Engineer: The target is a DUF4262 domain-containing protein from Holophagaceae.

Target sequence: MNLVASAEIPEIIAQLQVSAKEGNASILTIAQDGSPDAEGIRLQFSIDHGVVGLDWVLLGHRNVADQSRIAEMAAALGYQVEERDLEQVRYLRMTGQGIAELGTAIIRDFYGINPATRIPMLTVGFKWDPEAHWN

Starting binder: SAKERLERYLKKLEKMKEELEKKKEKLKSEEERERFKKKTVFVEPIIEVILDDAERIAENYPDDEEIKKIIEEIREKRGKILAIRNS

Here is the predicted structure of the unmutated complex.
């Protein structure tokens, strides 16, 4: 299990882009204070047609409940928002220049999480290297 | 409840597996198989979201045998779904 800060999202995207394999992904889990049964909020970056985008997967109560506000925020910031359905799982695909800034804005501004707070991250198809020299 | 959420995830994975199997059975050429792989590339990251959420739920009930059984079924279904895509 990896732990990252949202300030590291630019490096996460850089390593994801270098991995260059379609469907490779990085999945950040935003935890909210609450009961042990509280659902995590998921923010995913993935490669599709050579482009890293942000996926808002409609799994879990908070991702579903917040989808319209997330889409509105992304659109207001100039990102493209596309609704997709893959085998019974719906998600929003958001793309545009500087997608790392959207990810950071969601975590910091929408959910109020400090950029230095460590949050869980999974990778799909590549390994996160926290010692990489990207800035 | 925790069990209800886990069972909804398992049911969703079962449906995903069935739909992928049906589509794969209709493929007749290497070109069609390559298109299938490209169109389903996001199956893996979406399944990883499901599994991660399921494992987080299960961590709160480490001694519940029914939850352990459901999480193992989720893991097994994940493996089968990914194999469909990669075969």
């Amino acid at each position: 299990m990896n732990l990252v800060a949202s300030a590291e999202i630019p490096e996460i995207i850089a390593q994801l882009q270098v991995s260059a394999k379609e469907g490779n992904a990085s999945i950040l889990t935003i935890a909210q204070d609450g009961s042990p049964d509280a659902e995590g909020i998921r923010l995913q970056f993935s490669i599709d047609h050579g482009v890293v985008g942000l996926d808002w997967v409609l799994l879990g109560h908070r991702n579903v409940a917040d989808q319209s506000r997330i889409a509105e925020m992304a659109a207001a910031l100039g990102y493209q928002v596309e609704e997709r359905d893959l085998e019974q799982v719906r998600y929003l695909r958001m793309t545009g220049q500087g997608i790392a800034e959207l990810g950071t804005a969601i975590i910091r501004d929408f959910y109020g999480i400090n950029p230095a707070t460590r949050i869980p991250m999974l990778t799909v198809g590549f390994k996160w290297d926290p010692e990489a020299h990207w800035n | 409840s925790a069990k209800e959420r886990l069972e909804r995830y398992l049911k969703k994975l079962e449906k995903m597996k069935e739909e992928l199997e049906k589509k794969k059975e209709k493929l007749k050429s290497e070109e069609e198989r390559e298109r299938f792989k490209k169109k389903t590339v996001f199956v893996e990251p979406i399944i990883e979201v499901i599994l991660d959420d399921a494992e987080r739920i299960a961590e709160n009930y480490p001694d519940d045998e029914e939850i352990k059984k459901i999480i193992e079924e989720i893991r097994e279904k994940r493996g089968k779904i990914l194999a469909i895509r990669n075969s």

Every structure and outcome here is computed, so however believable an effect looks, it has not been measured.

What does the first step, Arg5Tyr in the binder's first helix, do?

Analyst: It is predicted to weaken binding. Arg5 hydrogen-bonds to the backbone of the target's Asp37 and forms a salt bridge with Glu39. Tyrosine only grazes the target's Glu39 and His61, and a neutral ring seems a poor substitute beside this acidic loop. The starting design stays the parent.

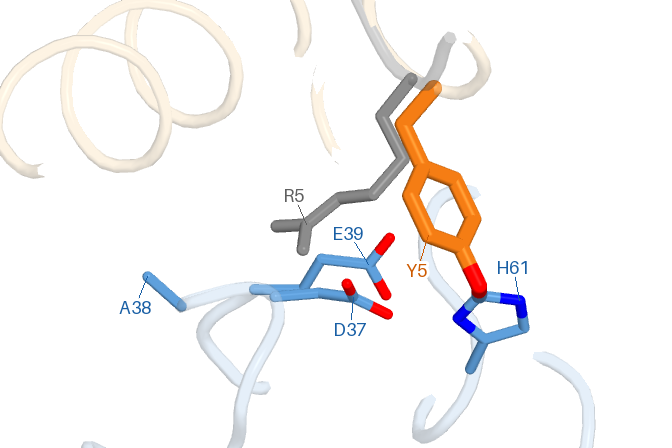
Arg5Tyr near the target's Asp37, Glu39 and His61, with the old side chain gray, the new one orange and target residues blue. Throughout, dashed lines are the polar contacts of just the one model drawn; the description keeps to bonds found in a majority of the models.

Engineer: What about Lys38Arg, in the second helix?

Analyst: Computed binding is essentially unchanged. Neither side chain makes lasting contact with the target, and the positive charge is conserved. The replacement is not kept.

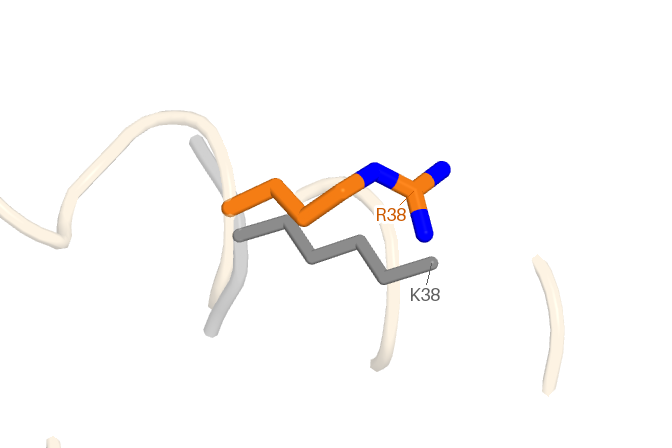
Lys38Arg, with no target residue near enough to draw.

Engineer: And Arg5Glu?

Analyst: That scores below the parent and is dropped. Glutamate still lies against the target's Glu39, but the salt bridge becomes a meeting of negative charges, which probably repel. The hydrogen bond to the target's Asp37 goes too.

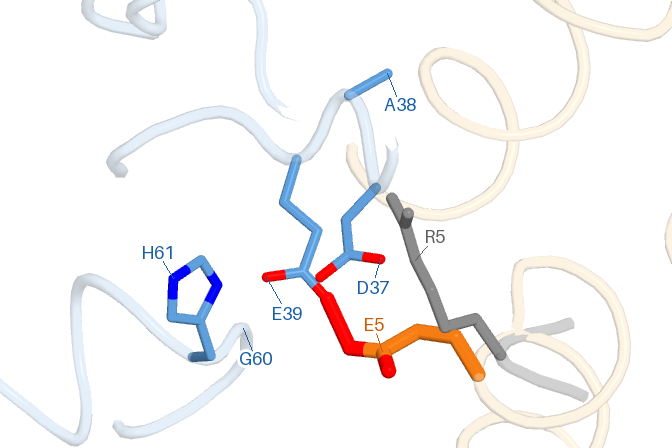
Arg5Glu beside the target's Asp37, Glu39 and His61.

Engineer: How does Ile50Trp/Asp52Trp fare in the second helix?

Analyst: By the model, it is much less likely to bind, so the parent stands. Ile50 rests on the target's Leu59, while Asp52 bonds to the target's Thr29 and Arg42. With the tryptophans, no reliable bound arrangement emerges. Their bulk may not fit, but neither can be blamed individually.

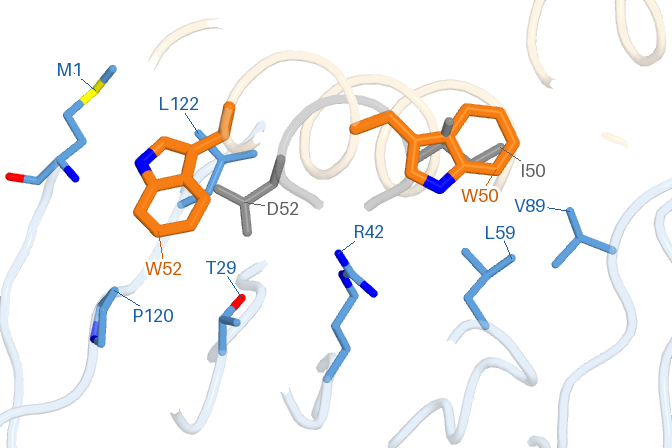
Ile50Trp/Asp52Trp among the target's Thr29, Arg42, Leu59 and Leu122.

Engineer: What happens with Lys12His, in the first helix?

Analyst: It is predicted to strengthen binding and becomes the parent. Lys12 touches the target's Leu59 and Val89 and hydrogen-bonds to the Gln88 backbone; histidine keeps only Leu59. Meanwhile the binder's Arg8 gains a salt bridge to the target's Glu39 and a hydrogen bond to His61. The benefit may be indirect, or a compact ring may suit the greasy leucine better than a charged chain.

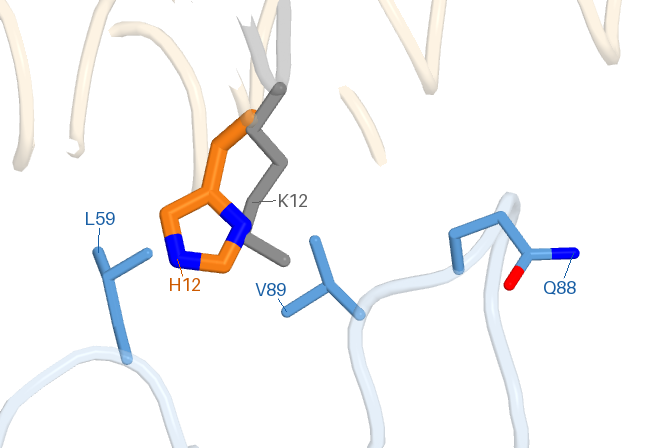
Lys12His with the target's Leu59, Gln88 and Val89.

Engineer: And Met16Leu, one turn along?

Analyst: Computed binding goes down, and Met16 stays. Both side chains lie against the target's Glu87, but with leucine the binder's Lys15 loses touch with the target's Gln88. Flexible, unbranched methionine may settle against this loop more easily.

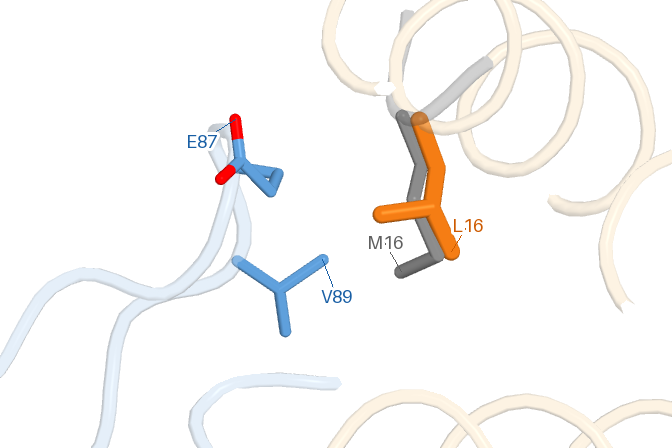
Met16Leu beside the target's Glu87 and Val89.

Engineer: What does Pro45Phe/Asp52Thr do to the second helix?

Analyst: It scores far below the parent and is discarded. Pro45 sits against the target's small Ala25, and in this parent Asp52 just brushes the target's Leu122. The variant cannot be placed on the target with confidence. Phenylalanine may crowd the strand surface, though the threonine could also contribute.

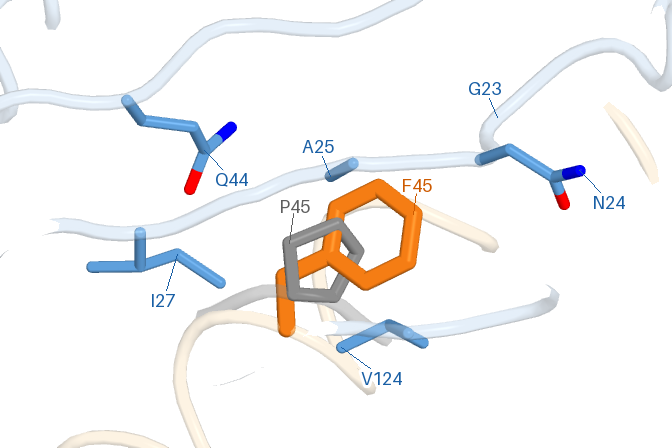
Pro45Phe near the target's Gly23, Ala25, Gln44 and Val124.

Engineer: What about Glu19Ala, in the first helix?

Analyst: It scores level with the parent and is not kept. Glu19 touches the target's Glu87 and Gln88, putting like charges close together. Alanine removes that conflict but hardly reaches either residue, while the binder's Met16 picks up the target's Val89. Gains and losses may cancel.

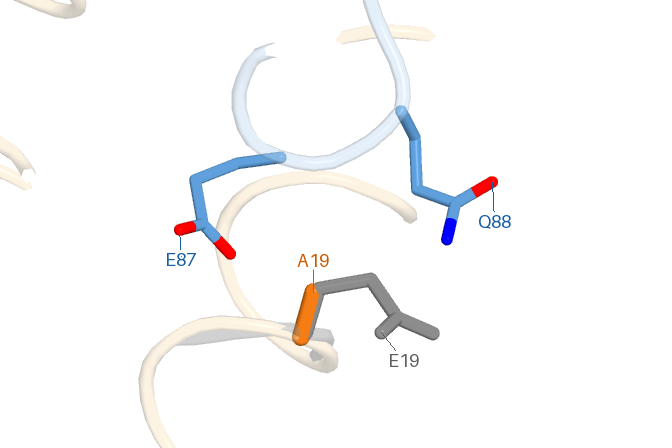
Glu19Ala facing the target's Glu87 and Gln88.

Engineer: And Arg5Phe?

Analyst: The model predicts much weaker binding, so Arg5 remains. Phenylalanine leans on the target's Glu39 but cannot donate the hydrogen bond to Asp37. The binder's Arg56 also ends up near the target's like-charged Arg42, suggesting that the disturbance spreads.

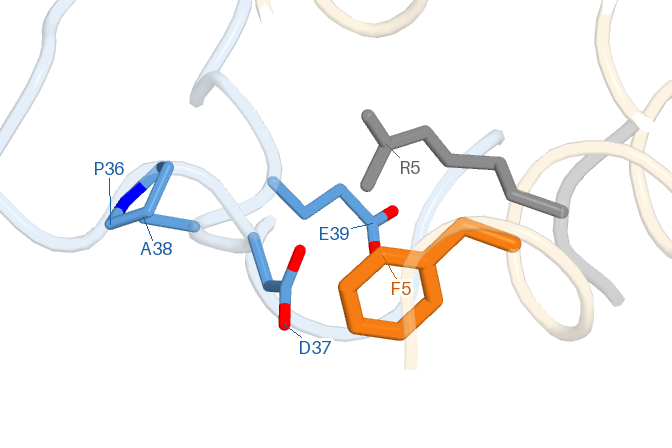
Arg5Phe by the target's Pro36, Asp37 and Glu39.

Engineer: How does Pro45Trp do?

Analyst: It is predicted to bind more weakly and is dropped. Proline touches only the target's Ala25, whereas tryptophan also reaches Gln44, Ser46, Tyr91 and Val124 and hydrogen-bonds to the Gly23 backbone. However, the binder's His12 and Met16 lose their contacts with the target's Leu59 and Glu87. The large ring may gain local contact at the cost of unseating the first helix.

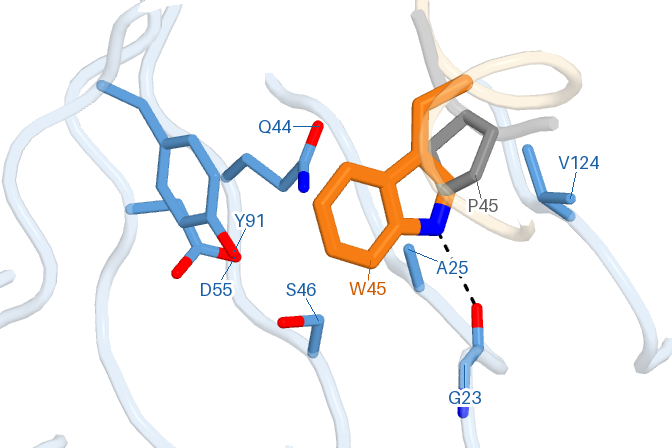
Pro45Trp among the target's Gly23, Ala25, Gln44, Ser46, Tyr91 and Val124.

Engineer: What about Arg5Lys?

Analyst: Computed binding falls sharply, and the parent is unchanged. Lysine preserves the charge and the bond to the target's Asp37 backbone, but no longer lies against Glu39. The binder's Arg8 and Tyr9 also let go of the target's His61 and Leu59. Charge alone seems insufficient; arginine's reach and flat tip may let it hold both acidic residues.

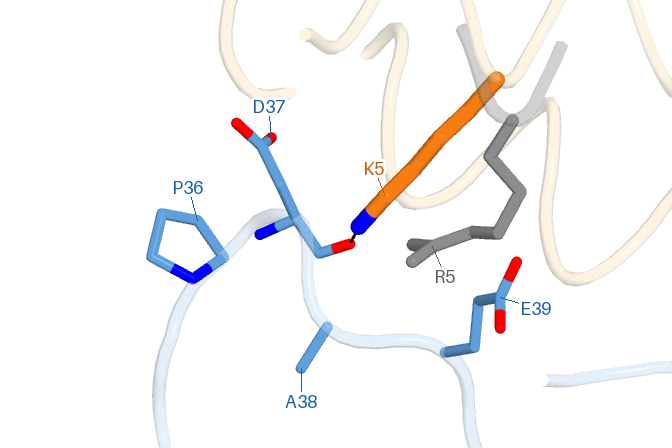
Arg5Lys next to the target's Asp37, Ala38 and Glu39.

Engineer: And Arg5Ile/Ile50Thr?

Analyst: The pair scores far below the parent and is set aside. Ile5 touches the target's Glu39 without bonding to Asp37. Thr50 trades isoleucine's hydrophobic contact with the target's Leu59 for a hydrogen bond to Arg42. Either loss could matter, and this step cannot separate them.

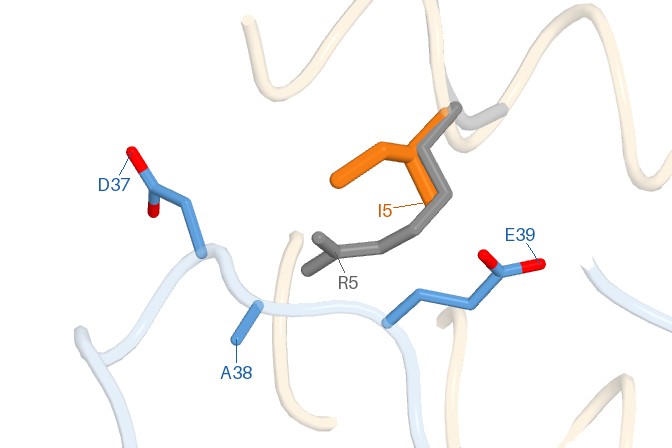
Arg5Ile near the target's Asp37, Ala38 and Glu39, with the old binder overlaid on the new pose.

Engineer: What does Phe42Leu do, in the second helix?

Analyst: This design is predicted to bind more tightly and becomes the parent. Phenylalanine lies across the target's Gly23, Ile47 and Asp48, whereas leucine meets Tyr91. The binder's Met16 gains the target's Val89, although Tyr9 and Asn60 give up contacts. The smaller hydrophobic side chain may fit better against these strands.

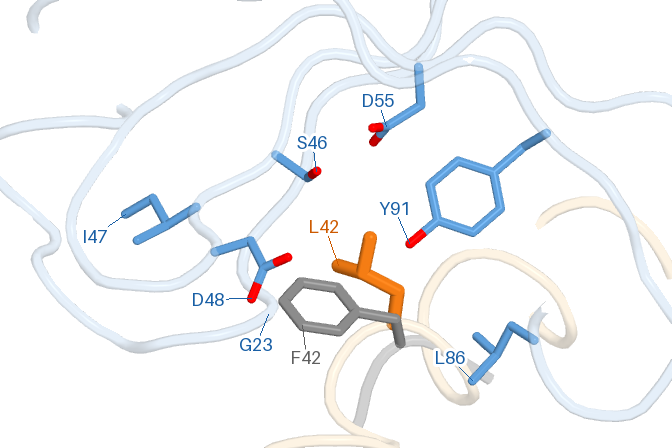
Phe42Leu with the target's Gly23, Ile47, Asp48 and Tyr91.

Engineer: How about Lys38Arg/Asp52Asn?

Analyst: Together they are predicted to weaken binding, and neither is kept. Arg38 skims the target's Asp48, and Asn52 touches the target's Leu122 just as aspartate does. The binder's Arg8 loses a bond to the target's Leu59 backbone. Lys38Arg alone is neutral in the starting design, so suspicion falls on removing a negative charge near the target's Arg42, but the contacts do not establish that.

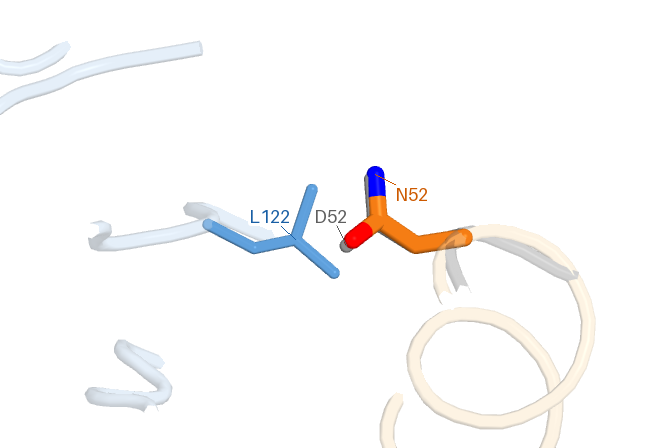
Asp52Asn beside the target's Leu122.

Engineer: And Glu48Leu, in the same helix?

Analyst: By the model, it is less likely to bind, so Glu48 stays. Glutamate rests on the target's Val124, while leucine shifts to Ile27 and Leu122. That looks like a good hydrophobic match, but the binder's Asp53 loses contact with the target's Arg42, and Arg8 again loses its bond to the target's Leu59. With gains elsewhere too, the cause is unclear.

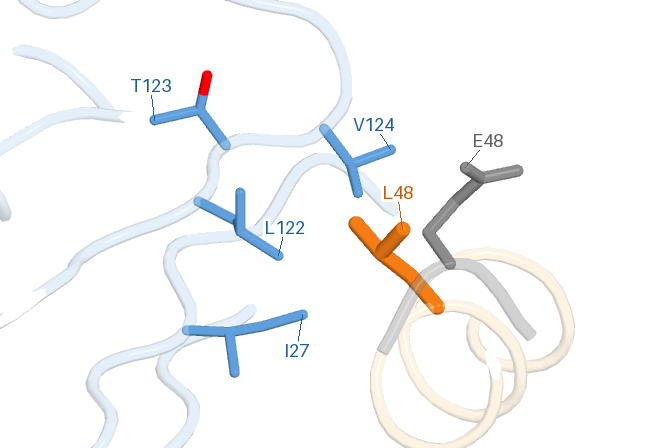
Glu48Leu near the target's Ile27, Leu122 and Val124.

Engineer: What happens with Lys23Phe, in the first helix?

Analyst: Computed binding drops steeply, and the replacement is discarded. Lys23 lies along the target's Glu87 and forms a salt bridge with it. Phenylalanine makes only glancing contact and has no charge to offer, which probably explains the loss.

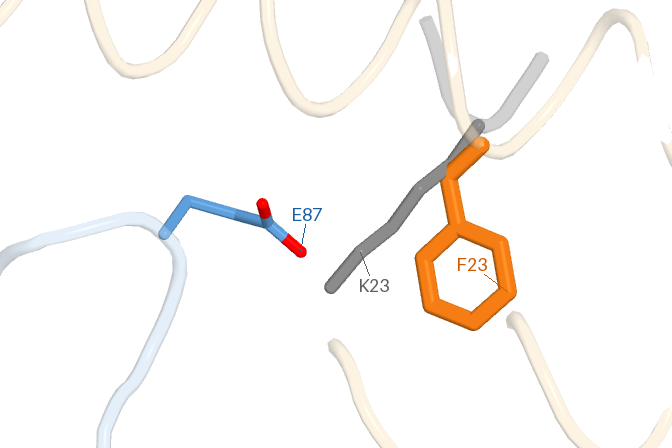
Lys23Phe opposite the target's Glu87.

Engineer: And Arg5Met/Asn60Leu?

Analyst: It is predicted to bind far more weakly, so the parent stands. Met5 touches the target's Glu39, and Leu60, late in the second helix, touches the target's Pro36. Neither can make the hydrogen bond that its predecessor gives this loop's backbone, Arg5 at Asp37 and Asn60 at Pro36. Greasy contact seems a poor exchange, though each replacement's share is unknown.

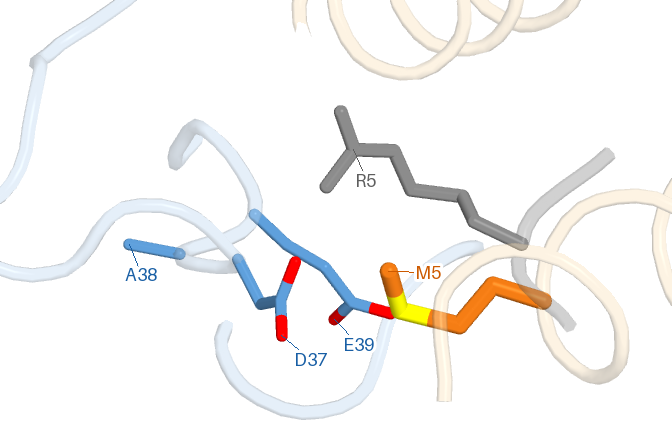
Arg5Met by the target's Asp37, Ala38 and Glu39.

Engineer: What about Glu19Ser/Val49Ala?

Analyst: Computed binding goes up, and this becomes the parent. Ser19 hydrogen-bonds to the target's Glu87, where glutamate brings a like charge. In the second helix, Ala49 keeps valine's contact with the target's Ile27 but gives up Arg42. The binder's Leu20 backbone and Thr40 also engage the target's Glu87. Since Glu19Ala is neutral on an earlier parent, serine's bond may matter more than removing the charge, but the smaller residue at 49 could equally be responsible.

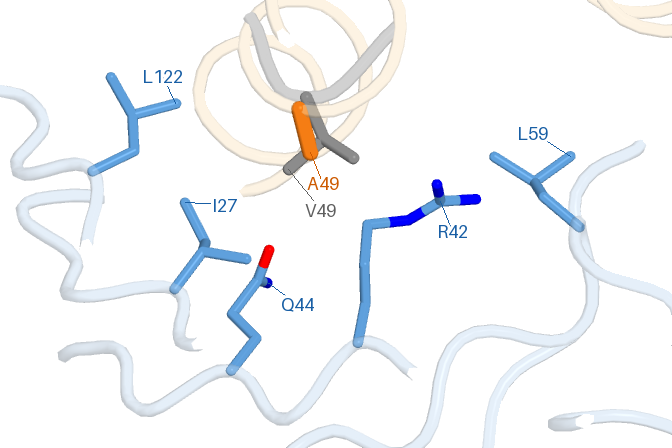
Val49Ala near the target's Ile27, Arg42 and Leu59.

Engineer: And Arg8Asp/Glu72Ser, in the first and third helices?

Analyst: It scores about the same as the parent and is not kept. Arg8 has a salt bridge to the target's Glu39 and a hydrogen bond to His61, while Asp8 has no lasting contact. Position 72 stays off the interface either way, and the binder's Leu20 loses its bond to the target's Glu87. The contacts do not explain why these losses cost so little.

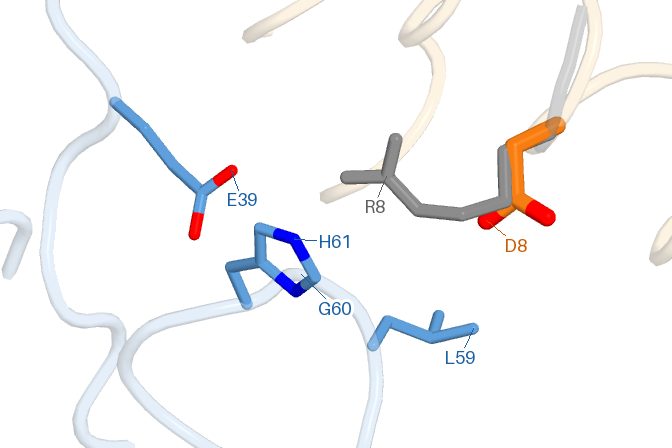
Arg8Asp near the target's Glu39, Leu59 and His61.

Engineer: Which design comes out best, and what does this target want?

Analyst: The best carries Lys12His/Glu19Ser/Phe42Leu/Val49Ala. It scores far above the start, with a confidently predicted interface.

Final binder: SAKERLERYLKHLEKMKESLEKKKEKLKSEEERERFKKKTVLVEPIIEAILDDAERIAENYPDDEEIKKIIEEIREKRGKILAIRNS

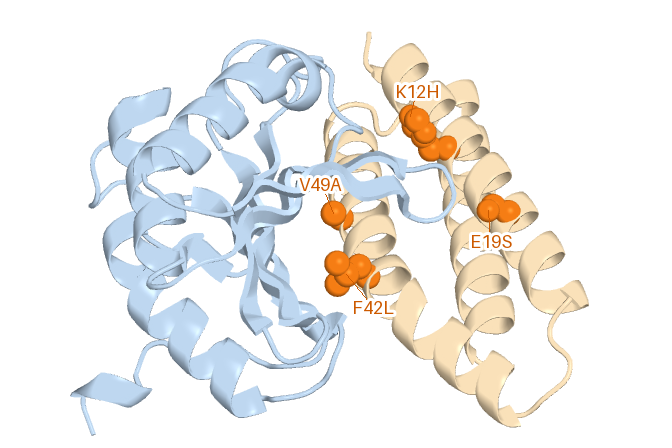
The final complex, with the target pale blue, the binder pale orange and side chains that differ from the start as orange spheres.

The predictions favor a first helix that complements the target's acidic loops. Arginine at binder position 5 holds the target's Asp37 and Glu39, and even lysine is a poor substitute. Around the target's Glu87, they favor positively charged Lys23, flexible Met16 and, less certainly, a small hydrogen-bond donor at 19. Histidine suits position 12, against the target's Leu59, while Arg8 appears dispensable despite its bonds.

In the second helix, they favor modest nonpolar side chains over the target's strands: Leu42 against Tyr91, Pro45 against Ala25 and Ala49 against Ile27, with Ile50 meeting the Leu59 loop. The binder's Glu48 is preferred to leucine, and Asp53 pairs with the target's Arg42. Keeping the binder's Ile50, Asp52 and Asn60 looks prudent, although they change only in pairs here.

The predictions argue against large rings in the middle of the second helix, against trading polar partners of the acidic loops for greasy ones, and against adding contact in one place at the expense of the rest of the interface.